Side-chain swaps in a minibinder against a Bacillota histidine kinase

The binder covers a surface of this Bacillota histidine kinase where a helix presents hydrophobic side chains flanked by acidic ones, next to a stretch containing two prolines.

Target sequence: MARILIAEDEEVLRMLMVDTLEDEGHELDEAADGEEAINSIMENDYDLILLDHMMPLYTGLEVIEKIRKSPDKGMVKIMMVSAKSQQADKDLVLKSGADYFIAKPYSPAELVQRIEDILNEEN

Starting binder, 73 residues: STPAERLRANKMMLLNILKKLLKLTPKGFIKEAKKVIAESKIWHSKTGDPDLKDFIEKFISVLEKLISIKENQ

The two are predicted to dock like this:
């Protein structure tokens, strides 16, 4: 069991992630835009952030930049969620401070397995 | 059931449809998602619940975006 923030602006996709991960016993918080995501991360302790690349107000990259500058929260694990057509941006996303990446669209099983692998890592 | 419970159940039904679609090949997804969009537009026109209408609009928009992604793969 882990505490996970799901930052996704599209309600249908956010509900999909919540429904998929809730059955795994994780504690889930939601953010509908980058500003909500930043506020929640700064105010809470998460084991993992699922961060959509394309959000209004702050993009996922802008969220990462702000979080990594935080003295208290700069080490939080972040998985970027991005469309496969943005593969050229994968290296830029990882250089910006994201720890992991998953391409849209992912199946429910793929999402669950990826998160389990991340949470079982040593670091 | 209450109106809020019915809305939640309808949203979950649409989510379950999306989950099934996501198990398909890209070509299968495109074909079946277009059918689901057409059926969803009919439901949109028949429901009097504004919250459900709004969610169906979002659901259709998501399916259209995913079709576009699959067409480019």

All structures and effects on binding described here come from computational prediction, not from laboratory experiments. Each variant is compared with the reference, the best design up to that point, and every swap is in the binder.

1. Leu15, in helix 1, rests against the target's Met15 and Leu16. Does isoleucine in its place make the binder stick better? Yes, predicted binding improves. Ile15 keeps both neighbors and also reaches target Val12, so its different branching probably fits this hydrophobic patch more fully. This variant becomes the reference.

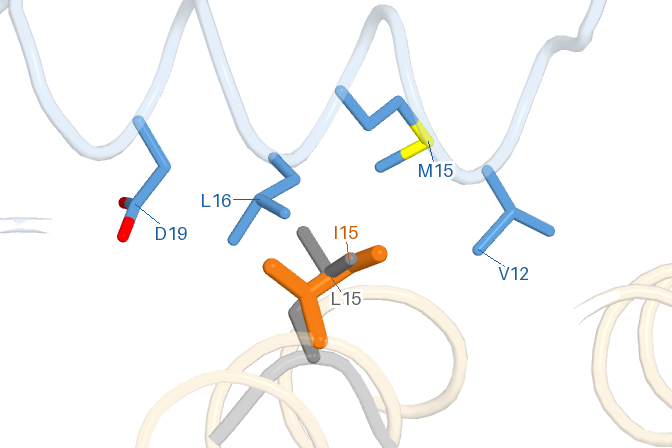
Isoleucine (orange) in place of Leu15 (gray), with target Val12, Met15, Leu16 and Asp19 in blue. Throughout, dashed lines are the polar contacts of just the one model drawn; the discussion ignores those that don't recur across predictions.

2. In helix 3, Lys58 forms a salt bridge with target Glu11, and Phe59 lies against target Val12. What do alanine in place of Lys58 and leucine in place of Phe59 do to the strength of the complex? They are predicted to weaken it greatly. Leu59 still meets Val12, but Ala58 only grazes the target. The lost bridge is a likely cause, though the smaller leucine may contribute.

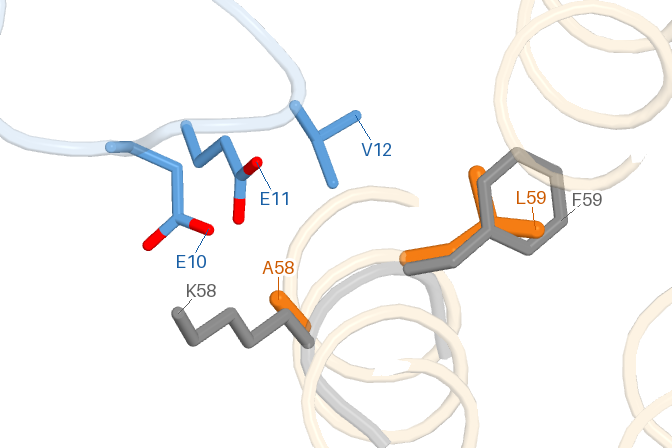
Alanine in place of Lys58 and leucine in place of Phe59, with target Glu10, Glu11 and Val12.

3. Arg8, in helix 1, brushes target Met15, and the terminal Gln73 brushes target Pro105. Is a variant with alanine in place of Arg8 and phenylalanine in place of Gln73 a stronger binder than the reference? No, it is computed to be far weaker. Ala8 loses touch with the target, while Phe73 meets target Lys84 and binder Lys65 pairs with target Glu10. These contacts do not explain the drop.

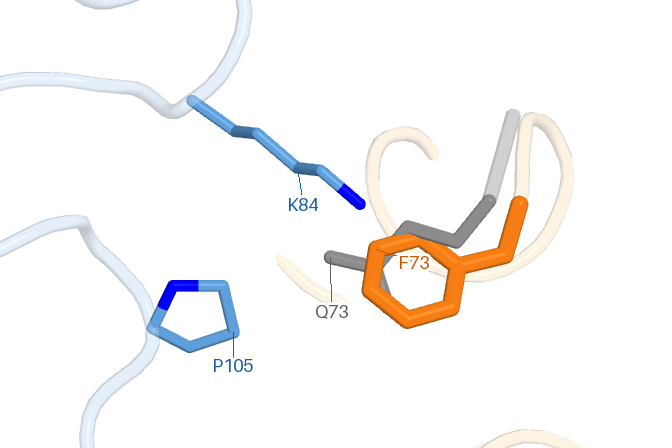
Phenylalanine in place of Gln73, with target Lys84 and Pro105.

4. What does methionine in place of Lys58, the partner of target Glu11, do to affinity? It lowers predicted affinity. Met58 lies along target Glu10, Glu11 and Val12, and binder Lys65 bridges to Glu10 while binder Val62 loses that neighbor. Methionine offers similar length without charge, which suggests that packing cannot substitute for a positive group beside Glu11.

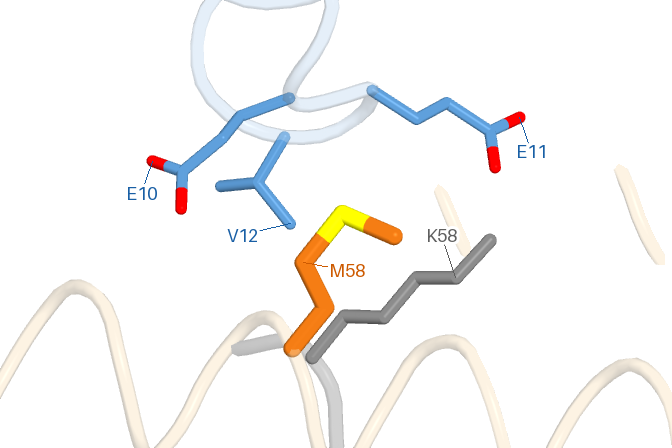
Methionine in place of Lys58, with target Glu10, Glu11 and Val12.

5. Asp49 sits in a binder loop and has no lasting contact with the target. Does serine in its place improve binding? No, modelled binding stays roughly where it was. Ser49 is also clear of the interface, where losing a charge presumably matters little. The reference is unchanged.

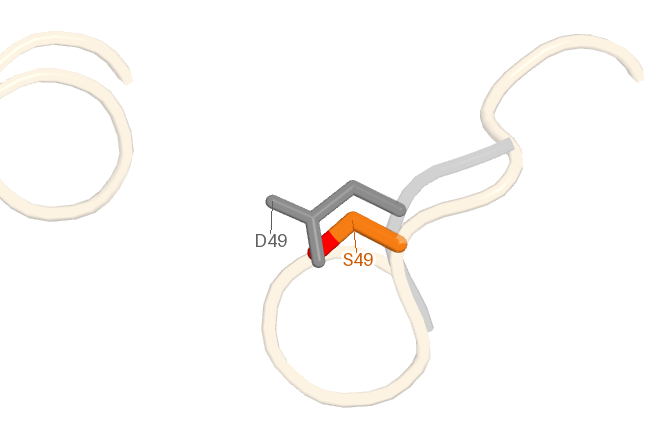
Serine in place of Asp49, with no target residue near enough to show.

6. Lys58 pairs with target Glu11, while Lys70, farther along helix 3, skims target Pro105. How do tyrosine in place of Lys58 and methionine in place of Lys70 affect the strength of the complex? They weaken it sharply in the prediction. Met70 settles against Pro105 and binder Lys65 bridges to target Glu10, but Tyr58 merely brushes target Val12. Losing the Glu11 bridge again seems costly, although the two swaps cannot be separated here.

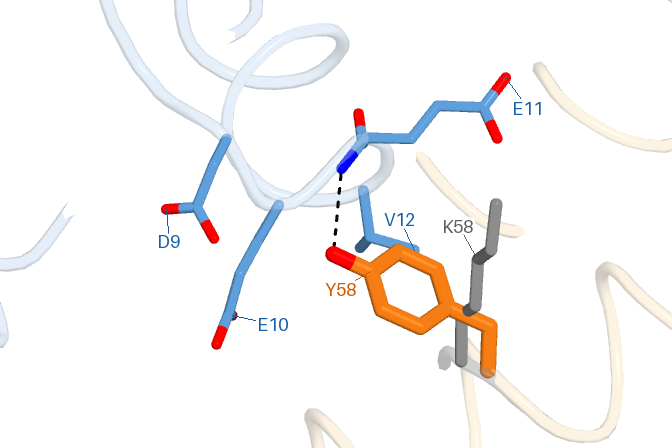
Tyrosine in place of Lys58, with target Asp9, Glu10, Glu11 and Val12.

7. Leu22, in helix 1, leans on target Pro108, and Lys58 bridges to target Glu11. Do proline in place of Leu22 and histidine in place of Lys58 give a stronger binder? No, it is predicted to be much weaker. The variant cannot be placed reliably on the target, so its contacts are unknown. Proline may disrupt the helix, and the shorter, mostly neutral histidine is unlikely to preserve the bridge.

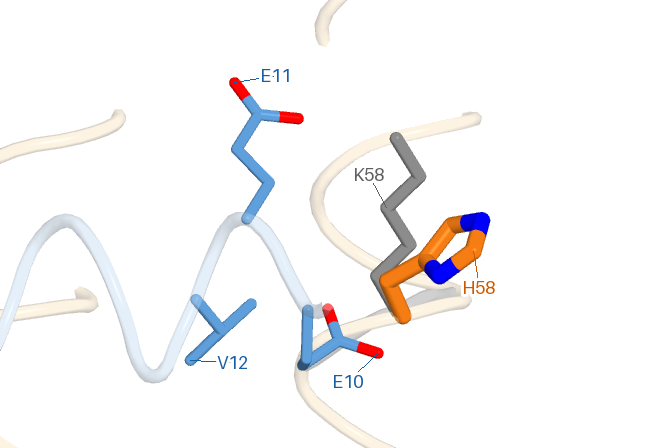
Histidine in place of Lys58, overlaid on the reference's pose, with target Glu10, Glu11 and Val12.

8. In helix 1, Arg8 grazes target Met15, and Met12 touches target Met15 and Asp19. What happens to affinity with glutamate in place of Arg8 and lysine in place of Met12? Computed affinity is essentially unchanged. Glu8 still grazes Met15, Lys12 finds no steady partner, and binder Ile15 gains target Asp19. Both swapped positions appear peripheral.

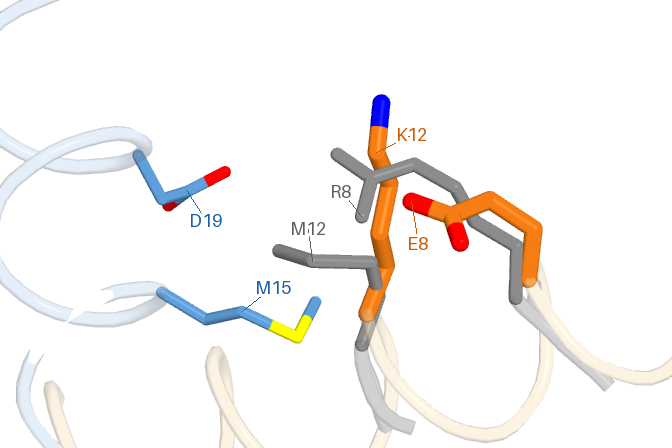
Lysine in place of Met12 and glutamate in place of Arg8, with target Met15 and Asp19.

9. Lys23, in helix 1, has no stable target contact, and Lys70 only skims target Pro105. Do asparagine in place of Lys23 and tyrosine in place of Lys70 help the binder stick? Yes, binding is expected to improve. Tyr70 rests on Pro105, and Asn23 lightly touches target Ser107 and Pro108. Aromatic rings often pack well against proline, a plausible reason, but neither swap is tested alone. Both enter the reference.

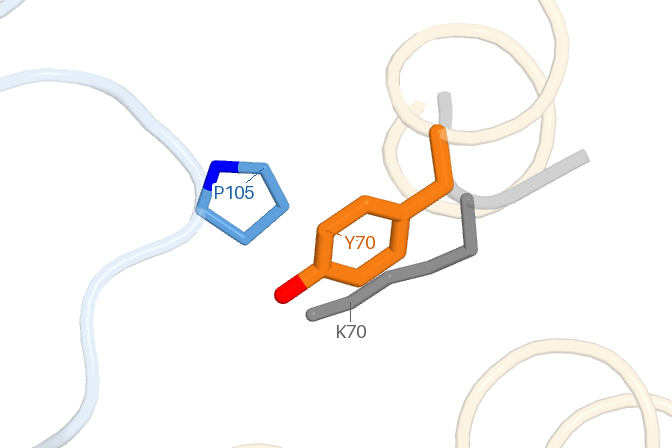
Tyrosine in place of Lys70, with target Pro105.

10. In the new reference, Leu22 contacts target Leu16. What does valine in its place do to the complex? It weakens the predicted interaction. Val22 touches target Pro108 instead, and its shorter side chain probably cannot reach Leu16. Valine is also less favorable in a helix, which may add to the cost.

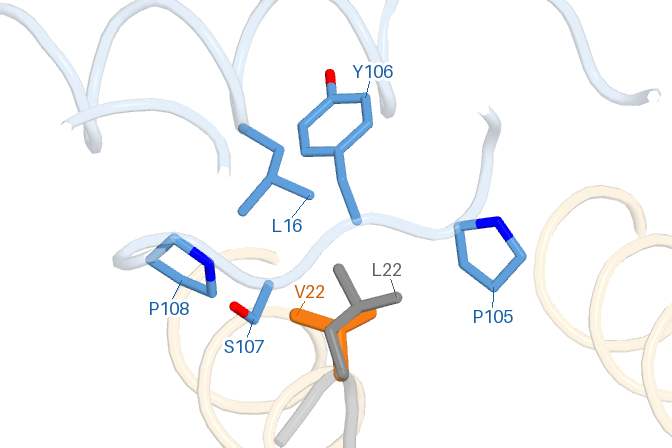
Valine in place of Leu22, with target Leu16, Pro105, Tyr106, Ser107 and Pro108.

11. Met12 now lies against target Asp19. Is the variant with leucine in place of Met12 stronger than the reference? No, the two are predicted to be about equivalent. Leu12 meets target Met15 while binder Ile15 picks up Asp19, apparently an even trade. Met12 stays.

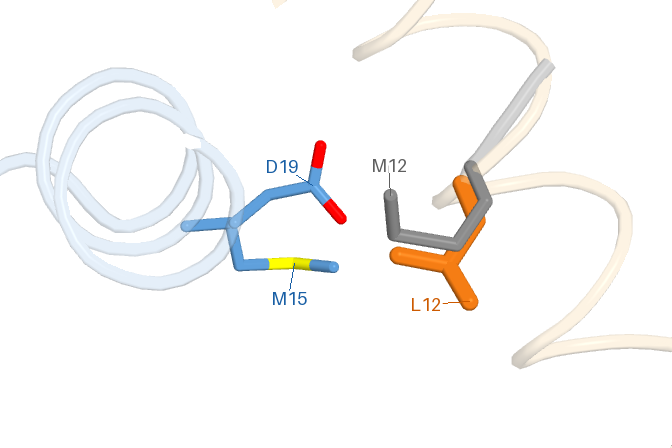
Leucine in place of Met12, with target Met15 and Asp19.

12. In helix 1, Lys11 bridges to target Glu11 and touches target Met15, while Lys19 bridges to target Asp19 and lies across target Leu16 and Pro108. What do methionine in place of Lys11 and histidine in place of Lys19 do to affinity? They lower modelled affinity steeply. The packing partners remain, but both bridges vanish, and a new one from binder Lys65 to target Glu10 does not compensate. Charge probably matters at one or both positions.

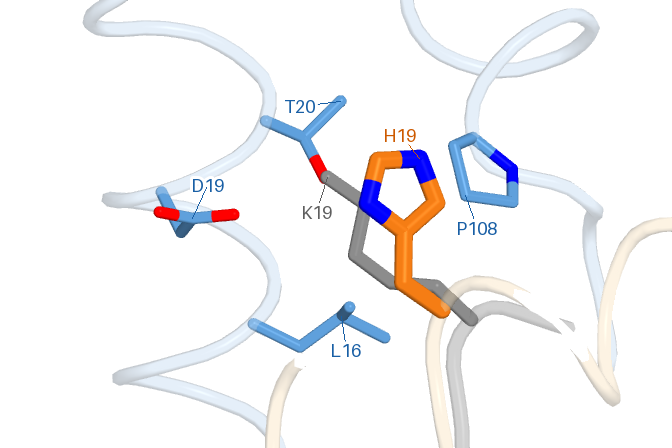
Histidine in place of Lys19, with target Leu16, Asp19, Thr20 and Pro108.

13. In helix 3, Phe55 covers target Glu11, Val12 and Met15, and Val62 meets target Glu10, Val12 and Leu13. Does binding improve with methionine in place of Phe55 and tyrosine in place of Val62? No, predicted binding becomes far worse. Met55 retains only Met15, Tyr62 keeps valine's neighbors, and helix 1 contacts shift, with Ile15 losing target Val12. Poorer coverage of Val12, crowding by tyrosine, or both could be responsible.

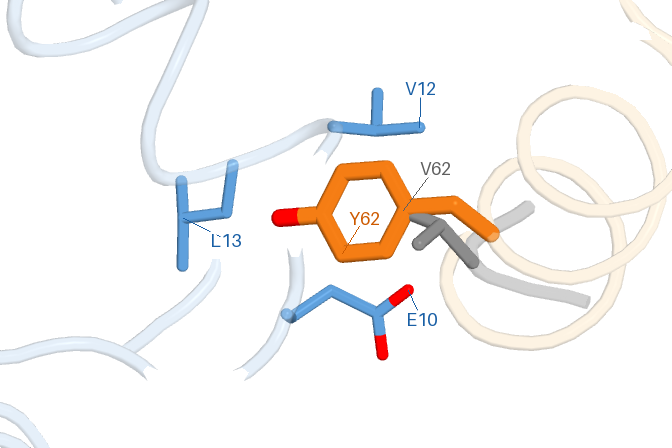
Tyrosine in place of Val62, with target Glu10, Val12 and Leu13.

14. Ala4, early in helix 1, makes no sustained contact with the target. What does lysine in its place do to the strength of the complex? Nothing notable is predicted. Lys4 finds no partner either, suggesting that extra positive charge does little away from the target's acidic residues.

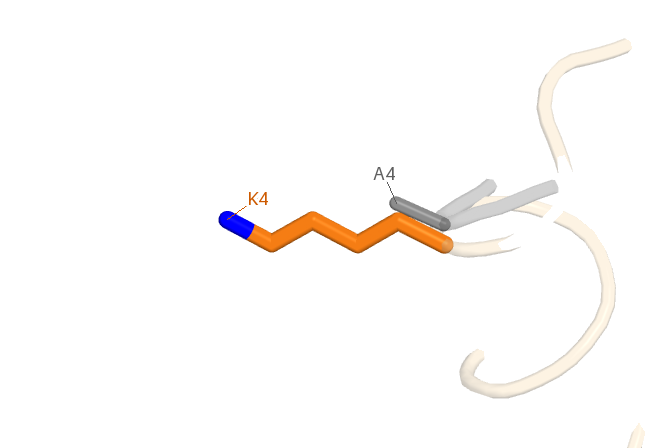
Lysine in place of Ala4, with no target residue close enough to draw.

15. Ser40 lies in helix 2, off the interface. Does threonine in its place make a stronger binder? No, the computed strength is about the same. Thr40 also stays clear of the target, so its added methyl group presumably has nothing there to engage.

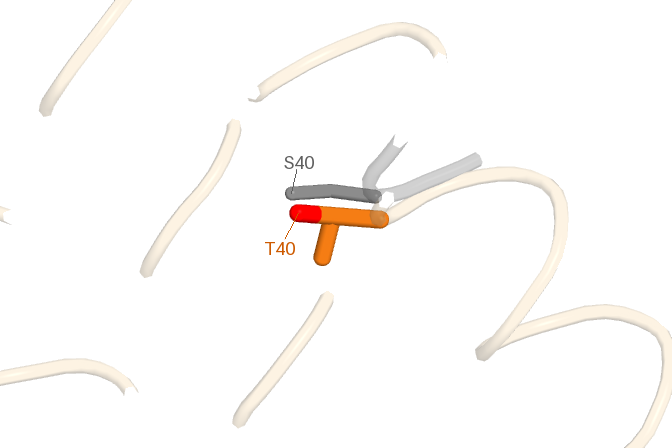
Threonine in place of Ser40, with no target residue nearby.

16. How does isoleucine in place of Met12, the neighbor of target Asp19, change affinity? It leaves predicted affinity much as it was. Ile12 only brushes target Met15 and Asp19, while binder Ile15 makes contact with Asp19. This again points to a tolerant position at the rim.

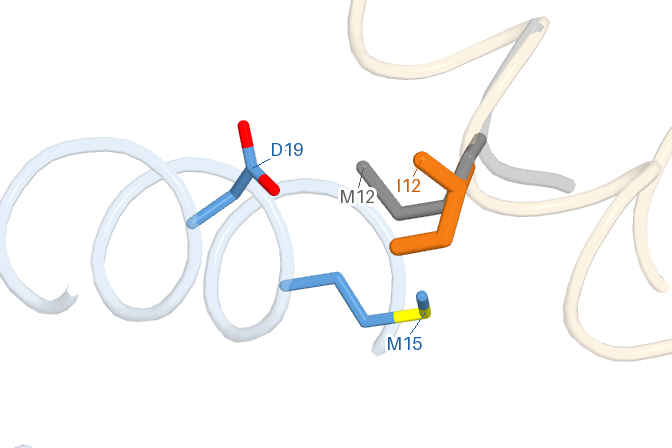
Isoleucine in place of Met12, with target Met15 and Asp19.

17. Leu14, in helix 1, has no regular target contact, while Leu66, in helix 3, sits against target Pro105. Do methionine in place of Leu14 and phenylalanine in place of Leu66 make the binder hold more tightly? Yes, modelled binding improves. Phe66 keeps Pro105 and adds target Leu13 and Lys104, while Met14 remains off the interface. The larger ring plausibly fills space between the target's helix and loop, though an indirect effect of Met14 cannot be excluded. Both swaps are carried forward.

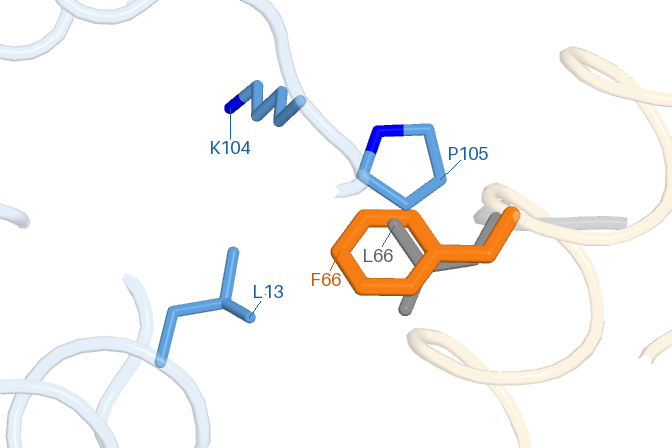
Phenylalanine in place of Leu66, with target Leu13, Lys104 and Pro105.

18. Neither Asn10, in helix 1, nor the loop residue Asp49 engages the target. What do aspartate in place of Asn10 and serine in place of Asp49 do to the complex? Its predicted strength hardly moves. Neither new side chain finds a target partner and the net charge is preserved, which probably explains the lack of effect.

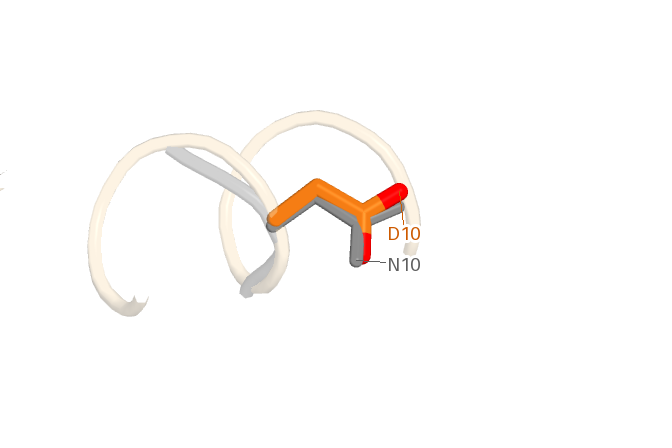
Aspartate in place of Asn10, with no target residue within range.

19. Met12 contacts target Asp19, and Asn23 grazes target Ser107 and Pro108. Is a variant with lysine in place of Met12 and serine in place of Asn23 stronger than the reference? No, it is expected to bind about equally well. Ser23 keeps the same light contacts, and Lys12 forms salt bridges with target Asp19 and Glu22. Such pairs at the rim may gain little over interacting with water.

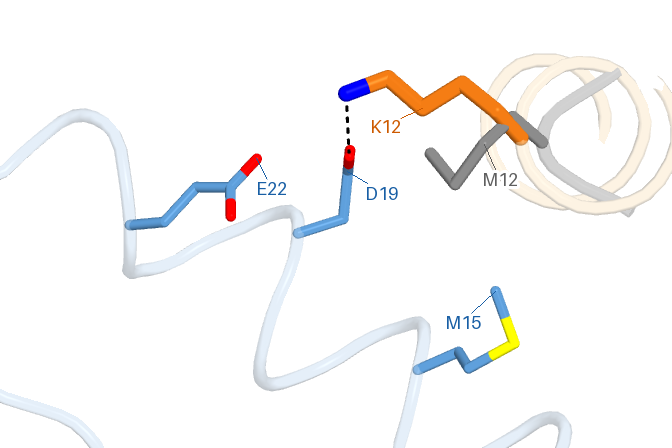
Lysine in place of Met12, with target Met15, Asp19 and Glu22.

The best design overall is variant 17, which is predicted to bind far better than the start. It carries Met14, Ile15, Asn23, Phe66 and Tyr70, and its interface is modelled with confidence.

Final sequence: STPAERLRANKMMMINILKKLLNLTPKGFIKEAKKVIAESKIWHSKTGDPDLKDFIEKFISVLEKFISIYENQ

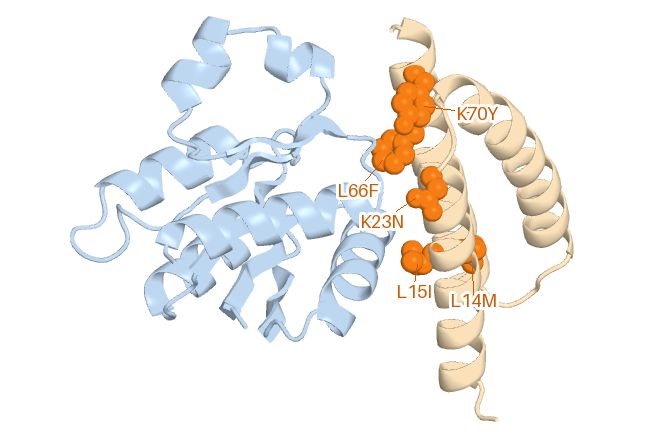
The final complex, with the target pale blue, the binder pale orange and side chains that differ from the start as orange spheres.

Against this target, the predictions favor a hydrophobic center built from binder helices 1 and 3. Binder Ile15, Leu18, Leu22, Phe55, Phe59 and Val62 together cover target Val12, Leu13, Met15 and Leu16. Shape matters here: isoleucine is preferred to leucine at position 15, and leucine to valine at 22. Near target Pro105, the favored designs place aromatic rings at binder positions 66 and 70, alongside Ile69, although each ring arrives with a second swap.

Around that center, the predictions favor lysines at binder positions 11 and 58 facing target Glu11, and at 19 facing target Asp19. The case is clearest at 58, where even a lone swap to methionine lowers predicted affinity. Binder position 12 accepts varied side chains, and the swaps tried at 4, 10, 40 and 49 make little difference.

The predictions argue against removing those bridging lysines or shortening Leu22. They also advise caution with proline in helix 1, smaller side chains at 55 or 59, a bulky ring at 62, and alanine at 8 combined with phenylalanine at 73, all seen only in double swaps. Added contacts alone, even salt bridges, do not guarantee better predicted binding.